The surface this nanobody covers on its target, a bacterial SCP2 domain-containing protein, has two parts: a hydrophobic helical patch and a more polar stretch of loop and strand beside it. All structures and effects on binding described here are computed, not measured.

Target sequence: MHEDQKVVEAITGEMGTLFCKGVFTDRTVFRFTLGEASITIAISADSYTLEGDAGKADCSCRTSAEMFSKIWHDGYRPGIMDFLGGAINSDAPLLLPQFLRAFGKL

Starting nanobody: EVQLVESGGGLVQPGGSLTLSCAASGFTISGYILAWYRQAPGKKRELVAGINTDGSTDYMDSVKGRFTISRDNAKNSVYLQMNSLRAEDTAVYYCAAKVLNPDGTFYWGQGTLVTVSS

Predicted starting complex, target first:
Amino acid sequence: MHEDQKVVEAITGEMGTLFCKGVFTDRTVFRFTLGEASITIAISADSYTLEGDAGKADCSCRTSAEMFSKIWHDGYRPGIMDFLGGAINSDAPLLLPQFLRAFGKL
Amino acid sequence: EVQLVESGGGLVQPGGSLTLSCAASGFTISGYILAWYRQAPGKKRELVAGINTDGSTDYMDSVKGRFTISRDNAKNSVYLQMNSLRAEDTAVYYCAAKVLNPDGTFYWGQGTLVTVSS
């Protein structure tokens, strides 16, 4: 079994119990590329859905499964040196804290 | 055309100070995370200092308290003030601008040499 996919499955398995309504008011689409695995999550005010990788995302983020697990499970928060060092990249990094808030991680 | 041009490198004695400048053209730095990297002969390039769009900064541990990165959006320039220089600071210093994208694209300067020697 692929290690990156195991991280994705562990995290997506937690989402339903952690989801917080009302953090987003408009449908906002996040795409995470975690090594060789990916997840696309559409978040609305009352629900979220896991979607395929077709279409446009409002925030795309590329990092390792290990880094994402540190963020999700260990409370690690990337700083400017992580972005500059290439450990995490995003076209809309200011949306990432709100993503975490939607799942009770902030 | 996008360019980053470093200046201010040179020969300096240990304990001395030097200011590096980086002038950007072809784009406006205000929307970019800016950084200084350095590469000593035979070593990997390493991240020295970064400055975010909001002016917040961070540094590698070995230069904290000695180096200060700053930006001047009106002059489209970024600076590195280097104080209390040591021989191990000898390197080619590069200015870089990080594009906010998932691919991790940078604009790079060509470098300026700093030599710290007695």
């Amino acid at each position: 079994m692929h290690e990156d996919q195991k991280v994705v499955e562990a995290i997506t398995g937690e989402m339903g119990t952690l989801f917080c309504k009302g953090v987003f008011t408009d449908r906002t689409v996040f795409r995470f590329t975690l090594g060789e695995a990916s997840i696309t999550i559409a978040i609305s005010a009352d629900s979220y859905t896991l979607e395929g990788d077709a279409g446009k995302a409002d925030c795309s983020c590329r990092t390792s499964a290990e880094m994402f697990s540190k963020i999700w499970h260990d409370g690690y928060r990337p700083g400017i040196m992580d972005f500059l060092g290439g450990a995490i990249n995003s076209d809309a990094p200011l949306l990432l804290p709100q993503f975490l808030r939607a799942f009770g991680k902030l | 055309e996008v360019q980053l041009v470093e200046s201010g490198g040179g020969l300096v004695q240990p304990g001395g100070s030097l200011t590096l400048s980086c002038a950007a053209s072809g784009f406006t730095i205000s929307g970019y995370i800016l950084a200084w990297y350095r590469q000593a002969p035979g070593k990997k390039r390493e991240l020295v200092a970064g400055i975010n769009t909001d002016g917040s900064t961070d540094y590698m541990d070995s230069v904290k308290g000695r180096f200060t990165i700053s930006r001047d959006n009106a002059k489209n320039s970024v600076y590195l003030q280097m104080n209390s220089l040591r021989a191990e600071d000898t390197a080619v210093y590069y200015c870089a601008a990080k594009v906010l994208n998932p691919d991790g694209t940078f604009y790079w300067g060509q470098g300026t040499l700093v030599t710290v020697s007695s």

Residues are numbered sequentially along each chain, not by an antibody scheme. At the start, binder Ile33, Ala35, Leu47 and Phe106 surround target Leu84, whose backbone accepts a hydrogen bond from binder Tyr37. CDR2 lies against target Ile80 and Met81, while CDR3 reaches the polar stretch.

## Step 1: Positions 32 and 33

Tyr32Phe and Ile33Tyr, both in CDR1, give higher predicted affinity, and this variant becomes the current lead. Position 32 makes no steady contact in either form. Ile33 meets only target Leu84, whereas Tyr33 also reaches Phe83. Binder Lys98 gains packing against target Leu84, and binder Asp58 leaves target Ile80. Broader aromatic cover of the hydrophobic patch may explain the gain, though neither mutation is tested alone.

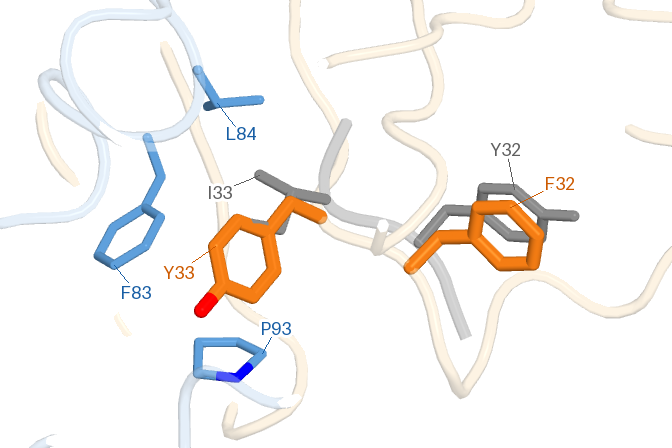
Ile33Tyr and Tyr32Phe near target Phe83, Leu84 and Pro93, with old side chains gray, new ones orange and target residues blue. The close-ups each come from a single predicted structure, whose polar contacts are dashed; a bond that most other predictions lack is treated as absent in the text.

## Step 2: Position 106

Phe106Met in CDR3 raises predicted affinity and is carried forward. The phenyl ring rests against target Leu84, which methionine only grazes, and binder Leu100 loses a contact with target Asp91. These reduced contacts do not explain the improvement.

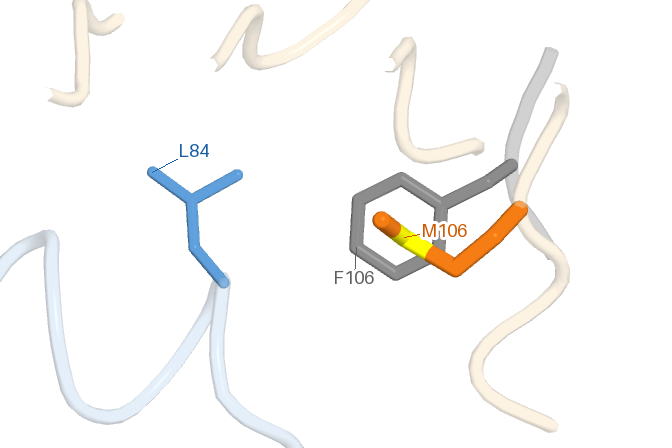
Phe106Met beside target Leu84.

## Step 3: Position 100

With Leu100Gln, predicted affinity is lower, so leucine stays. Both side chains lie against target Pro93, and binder Tyr33 gains contact with target Ile80. A polar amide is probably a poorer partner for the nonpolar proline ring.

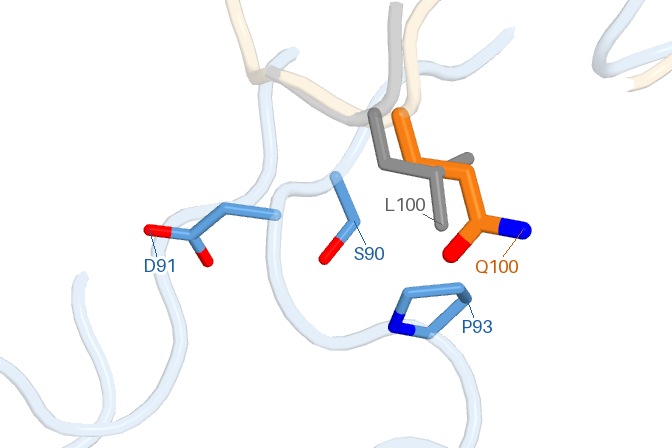
Leu100Gln with target Ser90, Asp91 and Pro93.

## Step 4: Positions 52 and 104

Combining Asn52Asp with Gly104Val makes predicted affinity far lower, and neither is kept. Residue 52 remains against target Ile80, but valine loses the glycine's faint contact with target Asn89. Binder Pro102 loses both its packing against target Ser60 and its backbone hydrogen bond to target Arg62. This suggests a displaced CDR3, although the step cannot separate the two mutations.

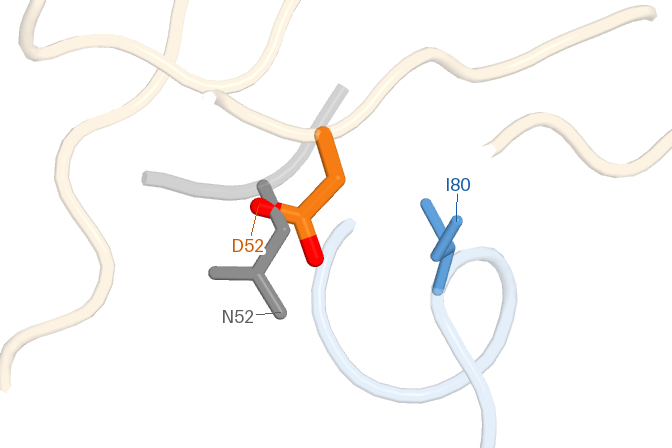
Asn52Asp beside target Ile80.

## Step 5: Positions 52 and 101

Asn52His together with Asn101Ser lowers predicted affinity, leaving the current lead in place. Histidine still meets target Ile80, and serine preserves the main-chain hydrogen bond with target Ser90. The bond from binder Pro102 to target Arg62 disappears, a plausible cost that could stem from either mutation.

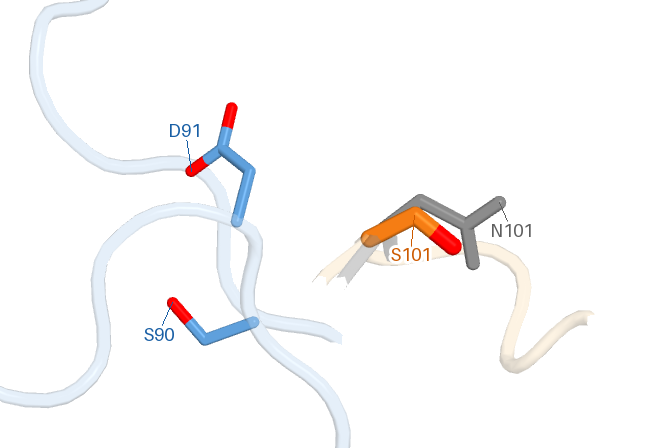
Asn101Ser with target Ser90 and Asp91.

## Step 6: Position 100

Leu100Asn has lower predicted affinity and is dropped. Asparagine keeps the contact with target Pro93, as glutamine does, so the nonpolar character of leucine seems to matter beyond simply reaching the ring.

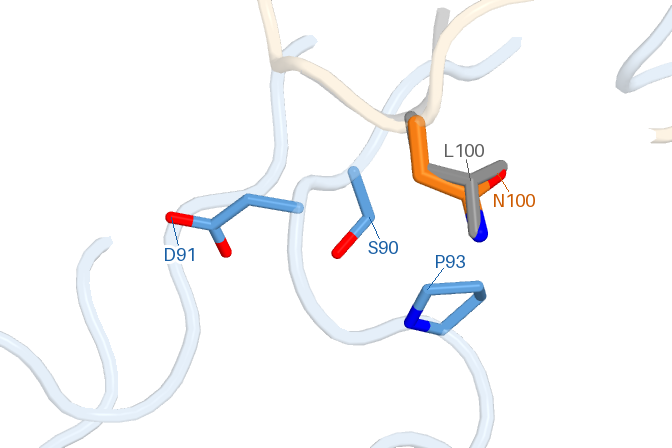
Leu100Asn near target Ser90, Asp91 and Pro93.

## Step 7: Position 101

Asn101Arg lowers predicted affinity, and asparagine is retained. The main-chain bond with target Ser90 survives, and binder Leu100 gains contact with target Asp91, but binder Pro102 again loses its bond to target Arg62. The side chain at 101 may help shape the loop that presents this bond.

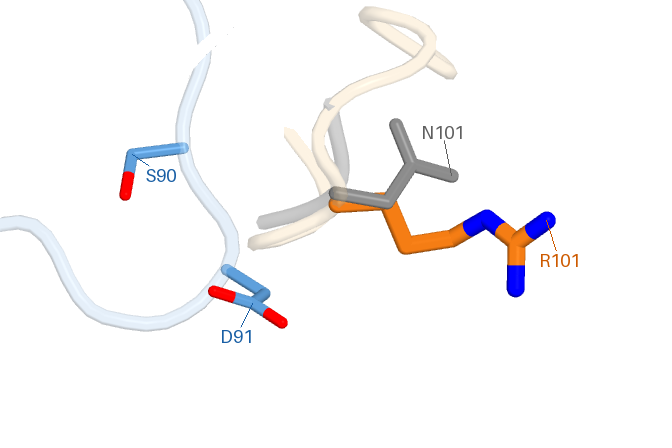
Asn101Arg near target Ser90 and Asp91.

## Step 8: Position 103

Asp103Glu brings higher predicted affinity and joins the current lead. Aspartate brushes target Arg62, while glutamate, with the same charge and one more methylene, brushes target Asn89. Such marginal contacts leave the gain unexplained.

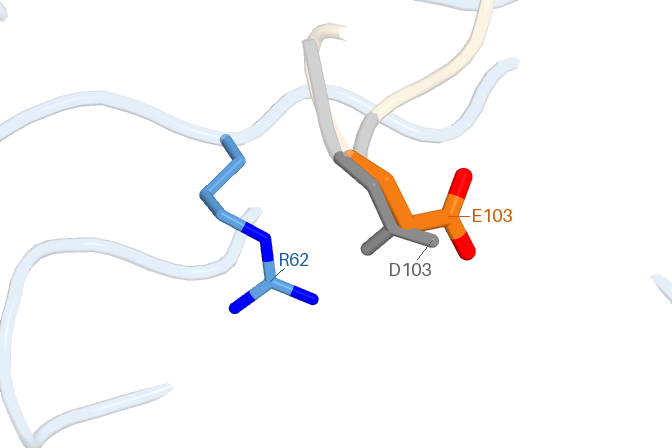
Asp103Glu beside target Arg62.

## Step 9: Position 102

After Pro102Gln, predicted affinity is far lower, so proline stays. Proline fits against target Ser60 and Asp91 and bonds through its backbone to Arg62, whereas glutamine merely skims target Ser90 and Asp91. Binder Leu100 loses target Pro93, and binder Asn101 its bond with target Ser90. Binder Glu103 gains a salt bridge to target Arg62 and packing against Asn89, without making up the loss. Proline's rigid ring probably organizes the loop.

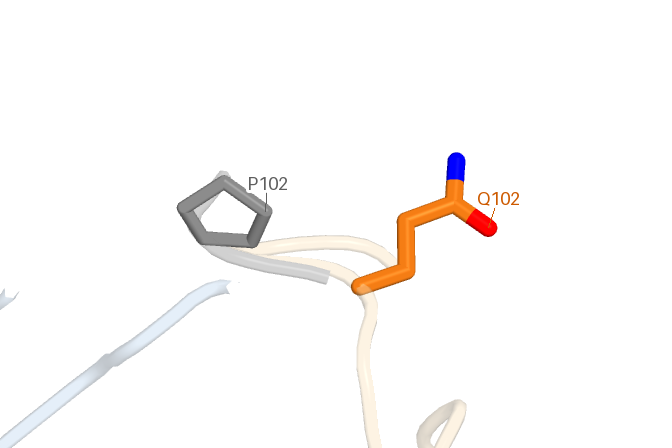
Pro102Gln, with the old binder laid onto the new pose and no target residue close enough to draw.

## Step 10: Positions 57 and 106

Thr57Ile and Met106Ile jointly lower predicted affinity and are set aside. Residue 57 stays at the fringe of target Ile80, and residue 106 loses its light contact with target Leu84. Binder Asp58 regains target Ile80, and binder Lys98 adds a hydrogen bond to the backbone of target Leu84. Neither the decline nor the mutation responsible is evident from these contacts.

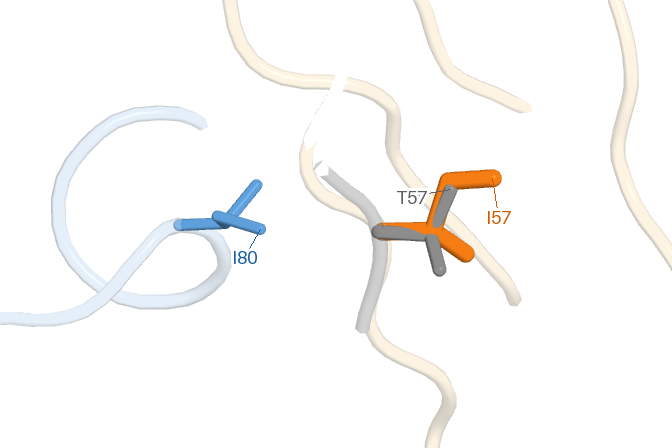
Thr57Ile beside target Ile80.

## Step 11: Position 51

Ile51Trp in CDR2 yields far lower predicted affinity and is discarded. Isoleucine has only glancing contact with target Ile80 and Leu84, and the tryptophan variant cannot be placed reliably on the target. This position usually faces the nanobody's core, where a bulky indole could distort CDR2.

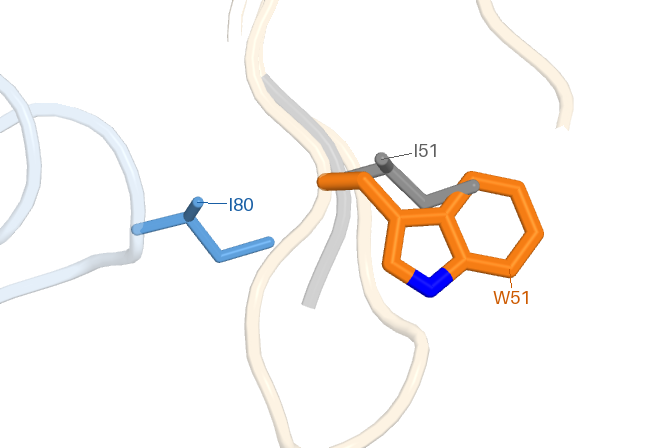
Ile51Trp near target Ile80, with the variant laid onto the earlier design's pose.

## Step 12: Position 58

For Asp58Lys, predicted affinity is much lower, and the current lead stands. Aspartate sits against target Met81, but with lysine no dependable binding arrangement emerges. Reversing the charge near target Asp82 may upset local electrostatics, though simple attraction would favor lysine, so the cause remains uncertain.

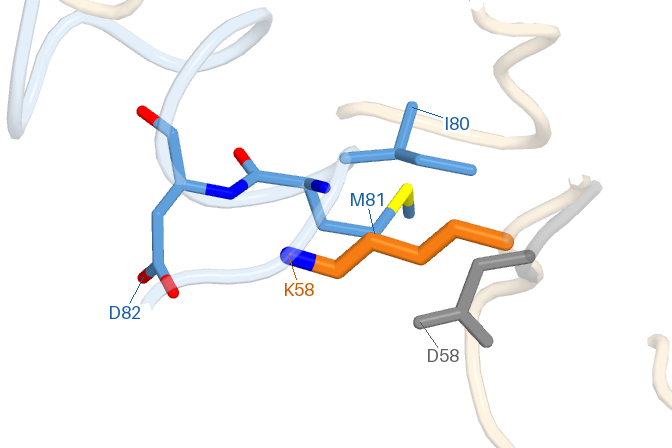
Asp58Lys near target Ile80, Met81 and Asp82, with the variant laid onto the earlier design's pose.

## Step 13: Position 104

Gly104Ser lowers predicted affinity and is not adopted. Serine keeps the tenuous contact with target Asn89 and adds another with Gly86. The loop may need the small size or backbone freedom of glycine more than this extra touch.

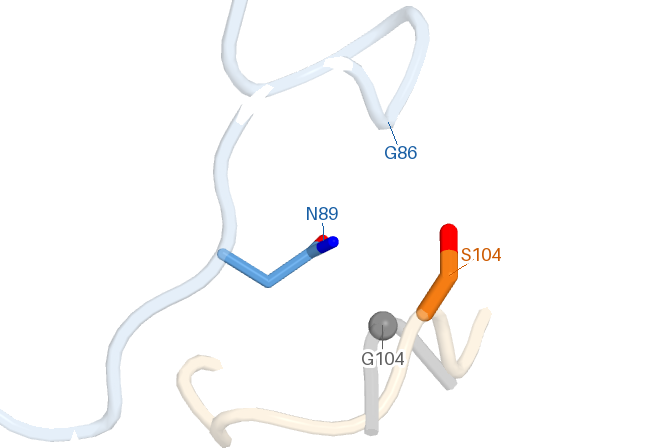
Gly104Ser with target Gly86 and Asn89.

## Step 14: Position 100

Leu100Met gives lower predicted affinity, so leucine remains. Methionine still meets target Pro93, but binder Lys98 no longer rests against target Leu84. Hydrophobicity alone appears insufficient, and leucine's branched, nonpolar shape may fit better than any of the three replacements.

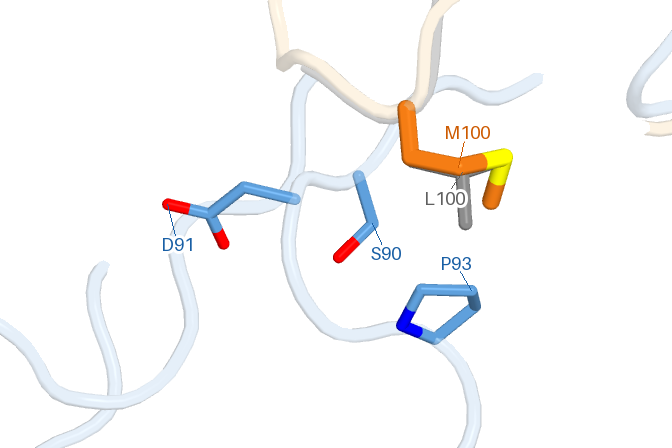
Leu100Met with target Ser90, Asp91 and Pro93.

## Step 15: Position 102

With Pro102Tyr, predicted affinity is lower and the current lead is unchanged. Tyrosine keeps the contact with target Ser60 and the backbone bond to Arg62, adds packing against target Thr33 and Arg62, and hydrogen-bonds to Thr33. However, it gives up target Asp91, and binder Asn101 loses its bond with target Ser90. Both replacements for proline break that bond, supporting a role for the ring in loop geometry.

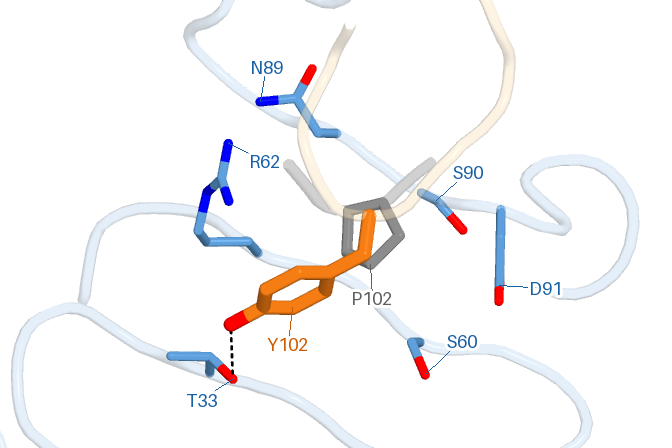
Pro102Tyr among target Thr33, Ser60, Arg62, Asn89, Ser90 and Asp91.

## Step 16: Position 52

Asn52Asp alone leaves predicted affinity about the same and is not carried forward. The two similarly shaped side chains both lie against target Ile80. This points to Gly104Val, or its pairing with Asn52Asp, as the likely source of the large loss in step 4.

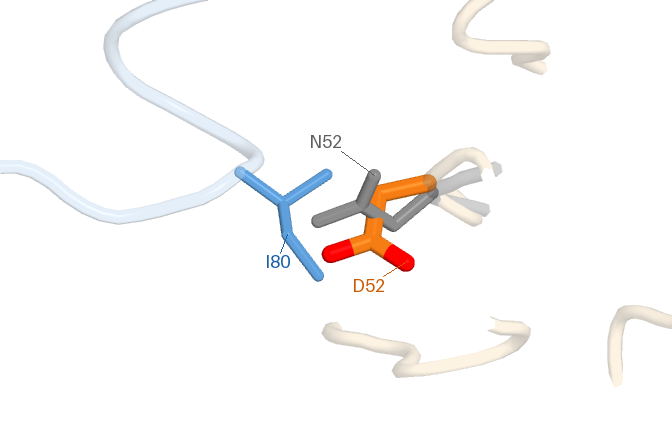
Asn52Asp next to target Ile80.

## What the predictions favor

The best design carries Tyr32Phe, Ile33Tyr, Asp103Glu and Phe106Met. Its predicted affinity is far higher than that of the start, and its interface is modelled with moderate confidence.

Final nanobody: EVQLVESGGGLVQPGGSLTLSCAASGFTISGFYLAWYRQAPGKKRELVAGINTDGSTDYMDSVKGRFTISRDNAKNSVYLQMNSLRAEDTAVYYCAAKVLNPEGTMYWGQGTLVTVSS

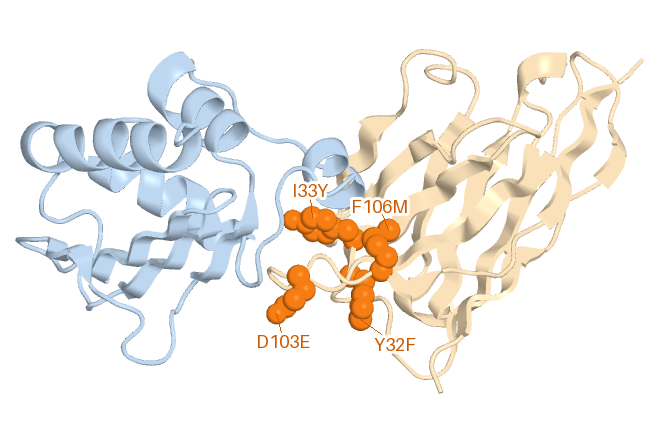
The whole final complex, with the target pale blue, the binder pale orange and side chains that differ from the start as orange spheres.

On the helical patch, the predictions favor enclosing target Leu84 with aromatic and aliphatic groups, supplied by binder Tyr33, Ala35, Leu47 and the stem of Lys98. Hydrogen bonds complete the fit, from binder Tyr37 to the backbone of target Leu84 and from binder Lys98 to target Asn89 and the Phe83 backbone. Binder position 52 accepts asparagine or aspartate against target Ile80, while Asp58 covers target Met81.

On the polar stretch, they favor a CDR3 with nonpolar Leu100 against target Pro93, Asn101 and rigid Pro102 making backbone bonds to target Ser90 and Arg62, and glycine at 104. Binder Glu103 and Met106 are preferred despite minimal contact. The predictions disfavor amides or methionine at 100, tryptophan at 51, lysine at 58, and mutations that trade the backbone hydrogen bonds of CDR3 for new side-chain contacts.